Scientist: The target is a rubredoxin-like domain-containing protein from Weeksellaceae: MIEYNCRVCGFNIFPDEFWEDESPTYLICPCCGCESGNDDYKIDSIKQYRDIWISKGAKWFNPKEIPEDWHLEEQLEKIPTKFR

The starting antibody Fv, numbered sequentially along each chain, is: VH: DVQLQESGPSLVKPSQTLSLTCSVTGDSISSNAYSWIRKFPGNRLEYMGYVDIDDDTRYNPSLKSRISITRDTSKNQYYLDLNSVTTEDTATYYCANRPLQYWGQGTLVTVSA VL: DIVLTQSPATLSVTPGNSVSLSCRASQSVRYYLHWYQQKSHESPRLLIKAAWYRESGIPSRFSGSGSGTDFTLSINSVETEDFGMYFCQQSSRRLVTFGGGTKLEIK

Predicted starting complex, target first:
């Protein structure tokens, strides 16, 4: 199972991969800054990272990569249910 | 608060196996991946490889036939074995977490007859 | 393998002046390029993560820029504590590689 969506914020990094058959790629999400394999192994860690990120205004880790017409709530809908 | 400390011999003879231990405190190695890196004389850094939470390993291809990284989660330790060493393996060896945010202090290993 | 080429190999600077250190990747690493400082007898210290993100506790005189293949570490108004080795490192692949380093020394 290849995971293209950040477990924290739902950002789709296709064609790159955050996880590959339960093996992290260690890529850093340009949206929330979550590092695959460092911050997102456990659901409690995922939720804590997300809560902090949202409480600070859901700012992009790399602002140069913000898509046109980006909306936080639309992106959060892309988080797989098991990581909500 | 994550701390890493390397331990092992400082002198190894050619053709022997270099064996090092990294002791981790402040984090569980069952929850994260951990790495070995070495620095040669002349300041060249080489990433050696890592072991992940599933005991899967990834090694630098230049070392693949000689390197083994293992761990003991009950002791919160992980290990480097480098077989068939030569004087070219003389370096300072570091353990670090996979993102390379937290590093051990390093241990100099000299390979000499 | 992704080769990282750092230049110059040695950079001599008078404290108070500003410098830029270069790192060039043999293939695109997007923004997955990180900068480390290593002083004598110390372990490497992460300065800049993901091309531009300054780690907690790193002085604001350090900044990073670039993407793809060309990256720069800038030190504005160098202080005496800044002298040492600087390495770039890429994480766009699971097998990490480092640059050859730039030695920053007093002029």
């Amino acid at each position: 199972m290849i995971e293209y969506n950040c477990r924290v914020c739902g950002f789709n990094i296709f064609p790159d991969e955050f996880w590959e058959d339960e093996s992290p790629t260690y890529l850093i999400c340009p949206c929330c800054g979550c590092e695959s394999g460092n911050d997102d192994y456990k659901i409690d860690s995922i939720k804590q990272y997300r809560d902090i990120w949202i409480s600070k205004g859901a700012k992009w880790f790399n602002p140069k990569e913000i898509p046109e017409d980006w909306h936080l709530e639309e992106q959060l809908e892309k988080i797989p249910t098991k990581f909500r | 608060d994550v701390q890493l400390q390397e331990s092992g011999p400082s002198l190894v003879k050619p053709s022997q196996t270099l064996s090092l231990t990294c002791s981790v405190t402040g984090d569980s190695i069952s929850s994260n991946a951990y790495s070995w890196i070495r620095k040669f004389p002349g300041n060249r850094l080489e990433y050696m490889g890592y072991v992940d939470i599933d005991d899967d390993t990834r090694y630098n291809p230049s070392l693949k036939s000689r390197i083994s990284i293992t761990r003991d989660t009950s002791k919160n330790q992980y290990y480097l074995d480098l077989n068939s060493v030569t004087t070219e393996d003389t370096a300072t060896y570091y353990c670090a977490n996979r993102p390379l945010q937290y590093w051990g202090q390093g241990t100099l290993v000299t390979v000499s007859a | 393998d992704i080769v990282l080429t750092q230049s110059p190999a040695t950079l001599s600077v008078t404290p108070g002046n500003s410098v830029s250190l270069s790192c060039r990747a043999s293939q695109s690493v997007r923004y997955y390029l990180h900068w480390y400082q290593q002083k004598s007898h110390e372990s490497p210290r992460l300065l800049i993560k993901a091309a531009w993100y300054r780690e907690s506790g790193i002085p604001s005189r350090f900044s990073g820029s670039g993407s793809g293949t060309d990256f720069t570490l800038s030190i504005n108004s160098v202080e005496t504590e800044d002298f040492g080795m600087y390495f770039c490192q890429q994480s766009s692949r699971r097998l990490v590689t480092f640059g050859g380093g730039t030695k920053l020394e007093i002029k």

Colleague: All structures and outcomes here are computed predictions, with no measurements behind them.

Scientist: What does light Ser91→Met do in CDR-L3?

Colleague: It is expected to reduce affinity. The serine only grazes target Leu27, and with methionine the complex has no reliable predicted arrangement. The longer side chain may lack room there.

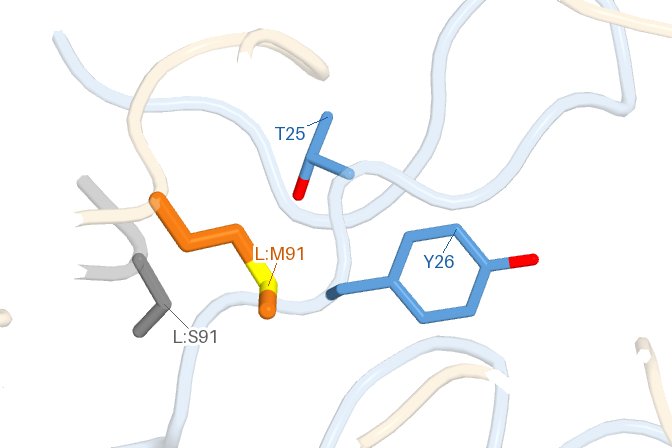
Light Ser91→Met near target Thr25 and Tyr26, with the old side chain gray, the new one orange and target residues blue. Throughout, dashed lines are the polar contacts of just the one model drawn; the text follows the consensus of the predictions, so the two can differ.

Scientist: How about heavy Asn32→Gln + Asp52→Ile?

Colleague: That design comes out far behind in the prediction. Heavy Asn32 in CDR-H1 brushes target Asn38, and heavy Asp52 in CDR-H2 brushes target Tyr26 and Tyr41. The pair leaves no dependable binding mode, which such faint contacts do not explain.

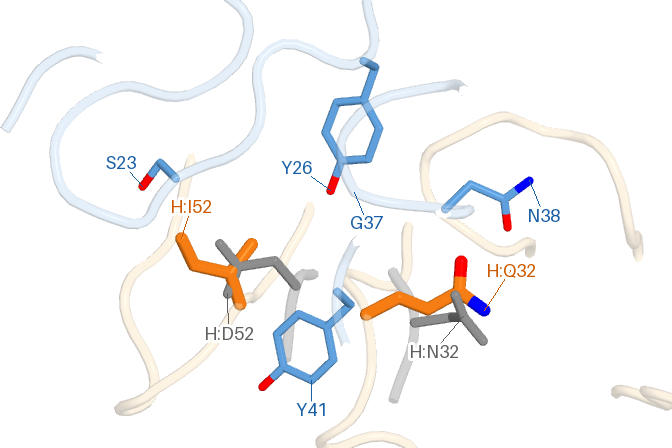
Heavy Asn32→Gln + Asp52→Ile with target Tyr26, Asn38 and Tyr41.

Scientist: And heavy Tyr50→Leu + light Arg30→Tyr?

Colleague: Predicted affinity drops sharply. Heavy Tyr50 in CDR-H2 rests against target Tyr26, while light Arg30 in CDR-L1 forms salt bridges with target Asp16 and Glu65. After the replacements, the antibody cannot be placed with confidence. Losing either the ring packing or the positive charge could be responsible.

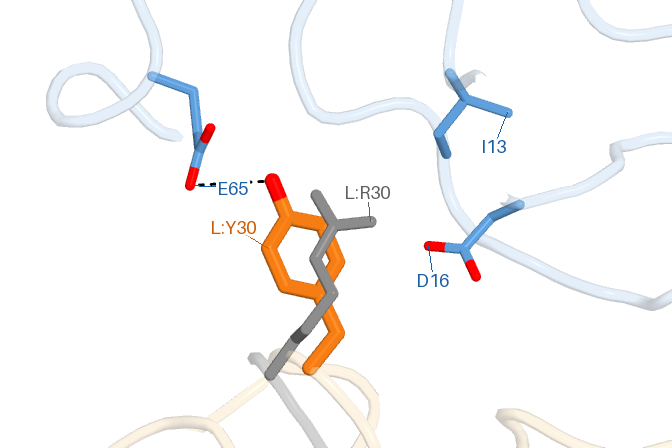
Light Arg30→Tyr with target Ile13, Asp16 and Glu65.

Scientist: What happens with heavy Asn32→Leu + Ala33→Tyr in CDR-H1?

Colleague: This is expected to reduce affinity greatly. Heavy Ala33 lies against target Tyr26, and the new design finds no convincing fit. A bulky ring may crowd that spot, though losing the amide near target Asn38 could also matter.

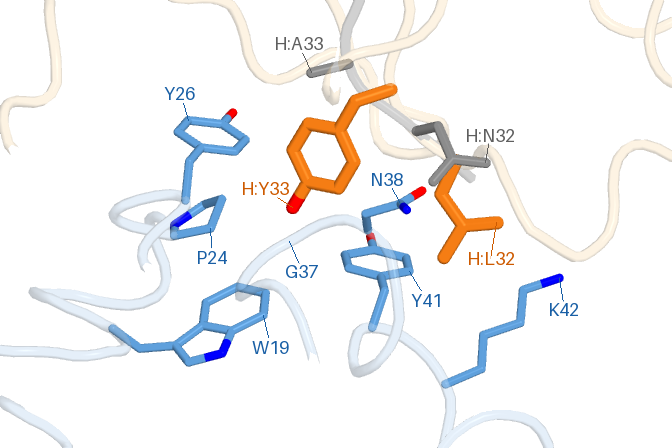
Heavy Asn32→Leu + Ala33→Tyr with target Tyr26, Asn38 and Tyr41.

Scientist: What about light Tyr31→Arg in CDR-L1?

Colleague: It falls far behind the start in the prediction. The tyrosine hydrogen-bonds to the backbone of target Ile28 and leans on target Pro30 and Glu65. With arginine the binding geometry is uncertain, perhaps because a charged group suits this largely nonpolar patch poorly.

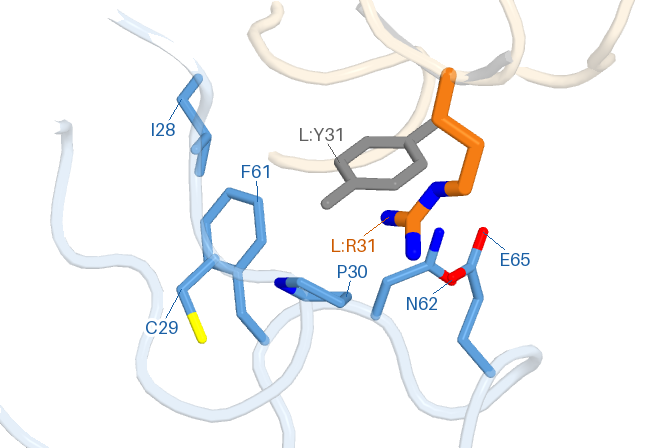
Light Tyr31→Arg laid onto the earlier design's pose, with target Ile28, Pro30, Phe61 and Glu65.

Scientist: And light Tyr31→Phe?

Colleague: That is expected to enhance affinity greatly, and it becomes the current lead. Phenylalanine gives up the hydrogen bond to target Ile28 and the contact with Glu65, but keeps Pro30 and gains Phe61. Since only a hydroxyl is removed, the patch seems to value hydrophobic packing above that bond.

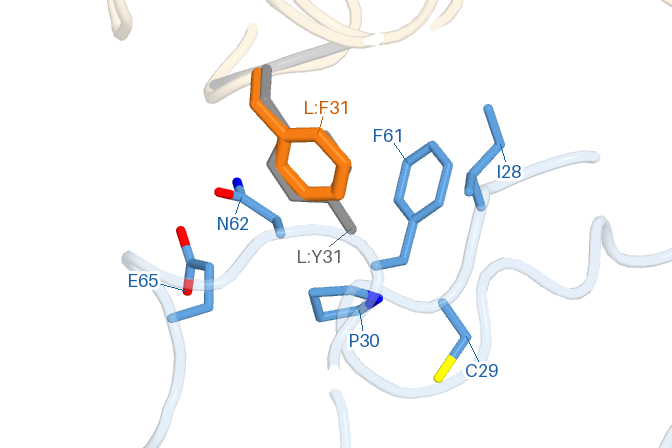
Light Tyr31→Phe with target Ile28, Pro30, Phe61 and Glu65.

Scientist: On that background, how does heavy Ala33→Pro fare?

Colleague: It comes out behind in the prediction, so alanine stays. Proline still meets target Tyr26, but elsewhere light Trp52 loses its contact with target Phe61. The rigid ring might shift how the antibody sits, although the local contact offers no explanation.

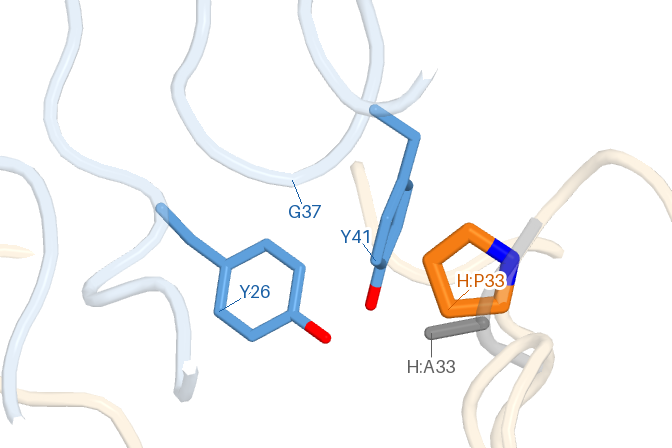
Heavy Ala33→Pro with target Tyr26, Gly37 and Tyr41.

Scientist: What comes of light Phe31→Trp + Tyr32→Arg?

Colleague: A large loss of affinity is predicted. In the current lead, light Phe31 covers target Pro30 and Phe61, while light Tyr32 lies against target Leu27 and Ile28 and hydrogen-bonds to the latter's backbone. The new design yields no trustworthy pose. Tryptophan may be too bulky, or arginine too polar for those aliphatic neighbours.

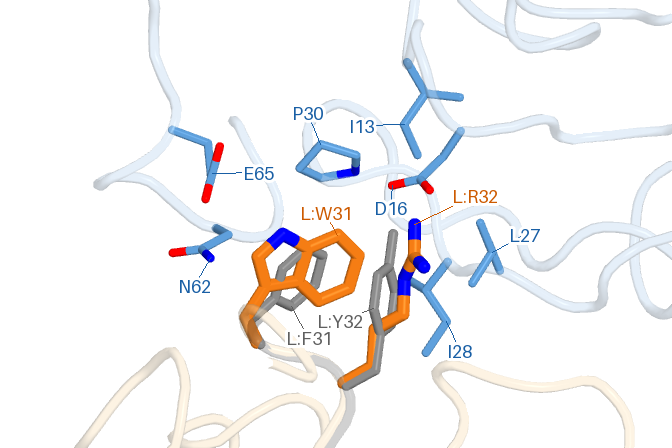
Light Phe31→Trp + Tyr32→Arg laid onto the earlier design's pose, with target Leu27, Ile28 and Pro30.

Scientist: How about light Tyr32→Asn + Trp52→Ser?

Colleague: The prediction puts it far behind the current lead. Asparagine keeps the backbone hydrogen bond and the contact with target Leu27, but no longer packs against target Ile28. In CDR-L2, serine makes no lasting contact where tryptophan spans target Phe61, Asn62 and Pro63.

Heavy Arg58 gains a hydrogen bond to target Ser23, but heavy Ala33, heavy Pro99 and light Phe31 lose their packing with target Tyr26, Glu35 and Phe61, respectively. Removing two aromatic surfaces probably loosens the whole interface, though their separate costs are unknown.

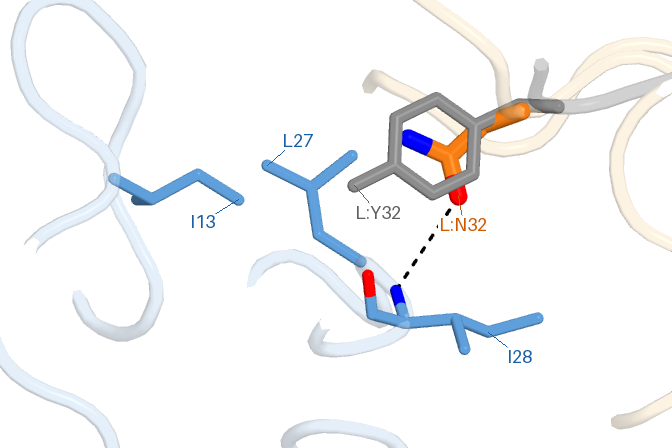
Light Tyr32→Asn with target Ile13, Leu27 and Ile28.

Scientist: And heavy Asn32→Phe + light Ser91→Asn?

Colleague: Together they are expected to reduce affinity substantially. The phenylalanine only skims target Asn38, like the residue it replaces. Light Asn91 gains a hydrogen bond to the backbone of target Tyr26, while light Phe31 loses target Phe61. That lost packing may contribute, but the contacts hardly account for so large a drop.

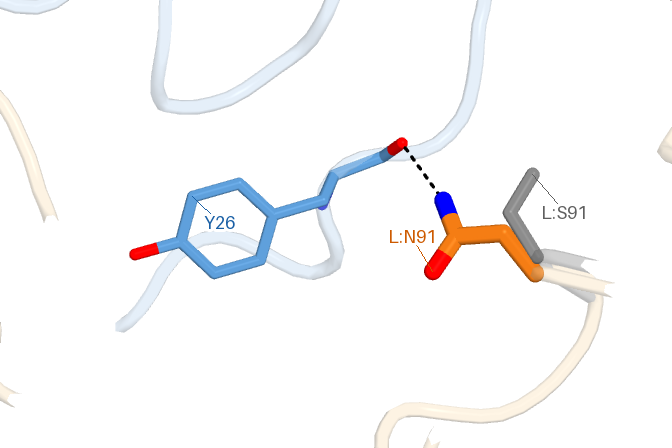
Light Ser91→Asn with target Tyr26.

Scientist: What does heavy Asp56→Lys + light Ser92→Ala do?

Colleague: It comes out ahead in the prediction, and both replacements join the current lead. Heavy Asp56 in CDR-H2 has no persistent contact, whereas lysine just reaches target Asp21. Light position 92 in CDR-L3 grazes target Leu27 either way. Reversing the charge may suit this acidic target, and alanine may suit a leucine neighbour, but neither is examined alone.

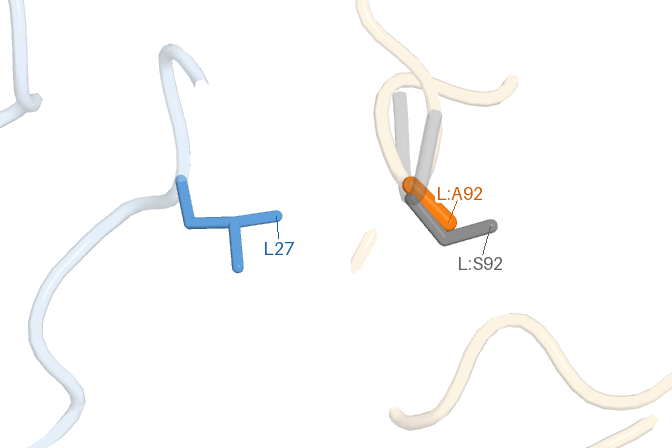
Light Ser92→Ala with target Leu27.

Scientist: How does heavy Pro99→Ser + light Phe31→Met compare?

Colleague: It is expected to enhance affinity, so both are carried forward. In CDR-H3, proline sits against target Glu35 and Asn38, while serine merely brushes Glu35. Light Phe31 contacts target Pro30, Phe61 and Glu65 at this stage, and methionine instead meets Ile28, Pro30, Phe61 and Asn62. A flexible hydrophobic chain may follow that surface more closely, though freeing the heavy loop from proline could also help.

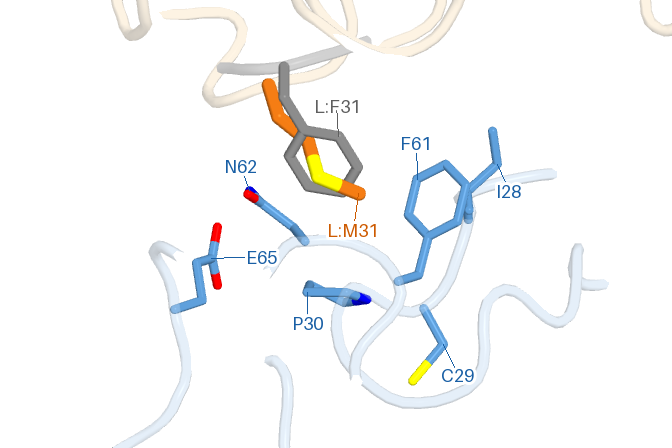
Light Phe31→Met with target Ile28, Pro30, Phe61 and Asn62.

Scientist: What about heavy Ile53→Tyr + light Tyr32→Leu?

Colleague: That design trails the current lead by a wide predicted margin. Heavy Ile53 in CDR-H2 nestles against target Tyr41, and light Tyr32 against target Leu27 and Ile28. With both replaced, no reliable complex emerges. Leucine has neither a ring nor a hydrogen-bonding side chain, and the larger heavy residue may fit poorly, so either could be the cause.

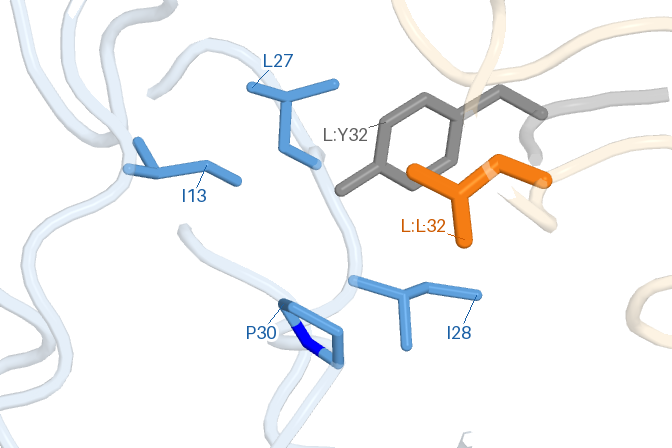
Light Tyr32→Leu with target Ile13, Leu27, Ile28 and Pro30.

Scientist: And light Arg54→Leu in CDR-L2?

Colleague: Predicted affinity is essentially unchanged, and arginine stays. Neither side chain holds a consistent contact with the target, which probably explains the indifference.

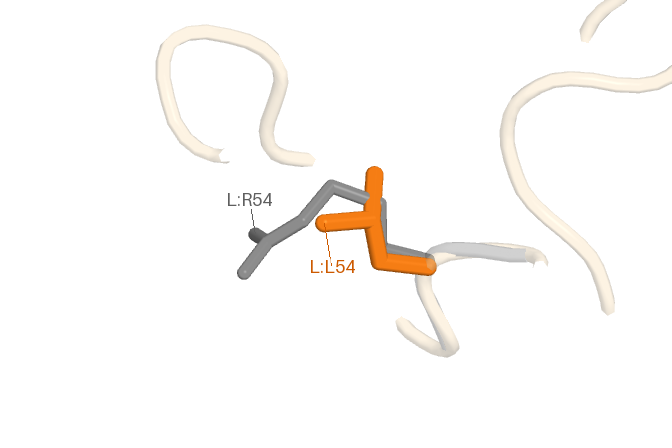
Light Arg54→Leu, with no target residue close enough to be drawn.

Scientist: What happens with heavy Asn32→Lys + Ala33→Pro?

Colleague: It comes out about level in the prediction, so the current lead stands. Lysine makes fuller contact with target Asn38, proline keeps target Tyr26, and light Arg94 gains a hydrogen bond to target Ser23. Since proline alone is unfavorable in an earlier design, lysine may offset its cost, but the backgrounds differ.

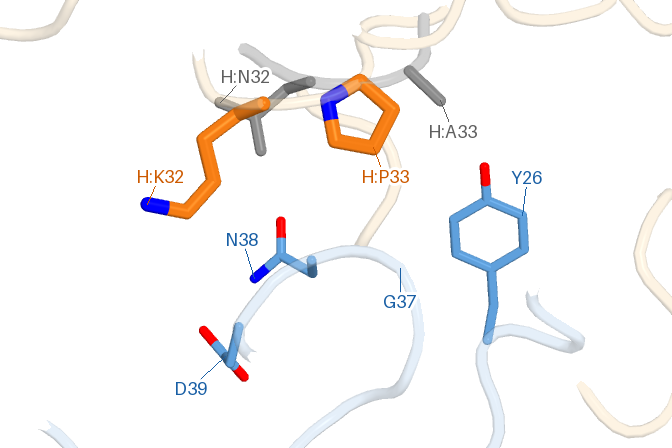
Heavy Asn32→Lys + Ala33→Pro with target Tyr26, Gly37, Asn38 and Asp39.

Scientist: Which design is best overall?

Colleague: The one carrying heavy Asp56→Lys + heavy Pro99→Ser + light Tyr31→Met + light Ser92→Ala. It comes out far ahead of the start in the prediction, with a confidently modelled interface: VH: DVQLQESGPSLVKPSQTLSLTCSVTGDSISSNAYSWIRKFPGNRLEYMGYVDIDDKTRYNPSLKSRISITRDTSKNQYYLDLNSVTTEDTATYYCANRSLQYWGQGTLVTVSA VL: DIVLTQSPATLSVTPGNSVSLSCRASQSVRMYLHWYQQKSHESPRLLIKAAWYRESGIPSRFSGSGSGTDFTLSINSVETEDFGMYFCQQSARRLVTFGGGTKLEIK

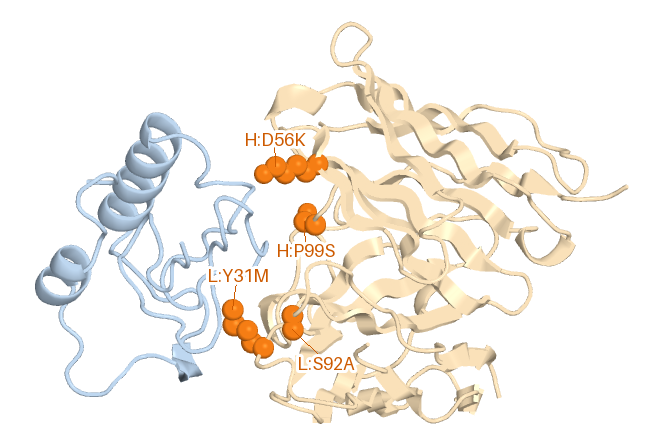
The whole final complex, with the target pale blue, the binder pale orange and side chains that differ from the start as orange spheres.

Scientist: So what does this target want from a binder?

Colleague: The predictions favor hydrophobic cover over target Leu27, Ile28, Pro30 and Phe61. The clearest preference is for a nonpolar side chain at light position 31: phenylalanine, or methionine as seen alongside heavy Ser99. Next to it, light Tyr32 supplies both packing and a hydrogen bond to the target backbone. Light Lys49, Ala50 and Tyr53 gather around target Phe61, and light Trp52 lays its broad ring on target Asn62 and Pro63.

Target Tyr26 is held by the small heavy Ala33, the aromatic heavy Tyr50 and the long heavy Arg98, while the aliphatic heavy Ile53 meets target Tyr41. Positive side chains match the target's acidic ones: light Arg30 pairs with target Asp16 and Glu65, and light Arg94 pairs with target Glu20 while hydrogen-bonding to the backbone of target Ser23 and Pro24.

The predictions disfavor arginine at light 31, methionine at light 91 and proline alone at heavy 33. Every design replacing light Tyr32 also falls far behind, as do those replacing light Arg30, light Trp52, heavy Tyr50 or heavy Ile53, though always with a second replacement present. They favor preserving this packing, since a new hydrogen bond does not rescue the designs that lose some of it.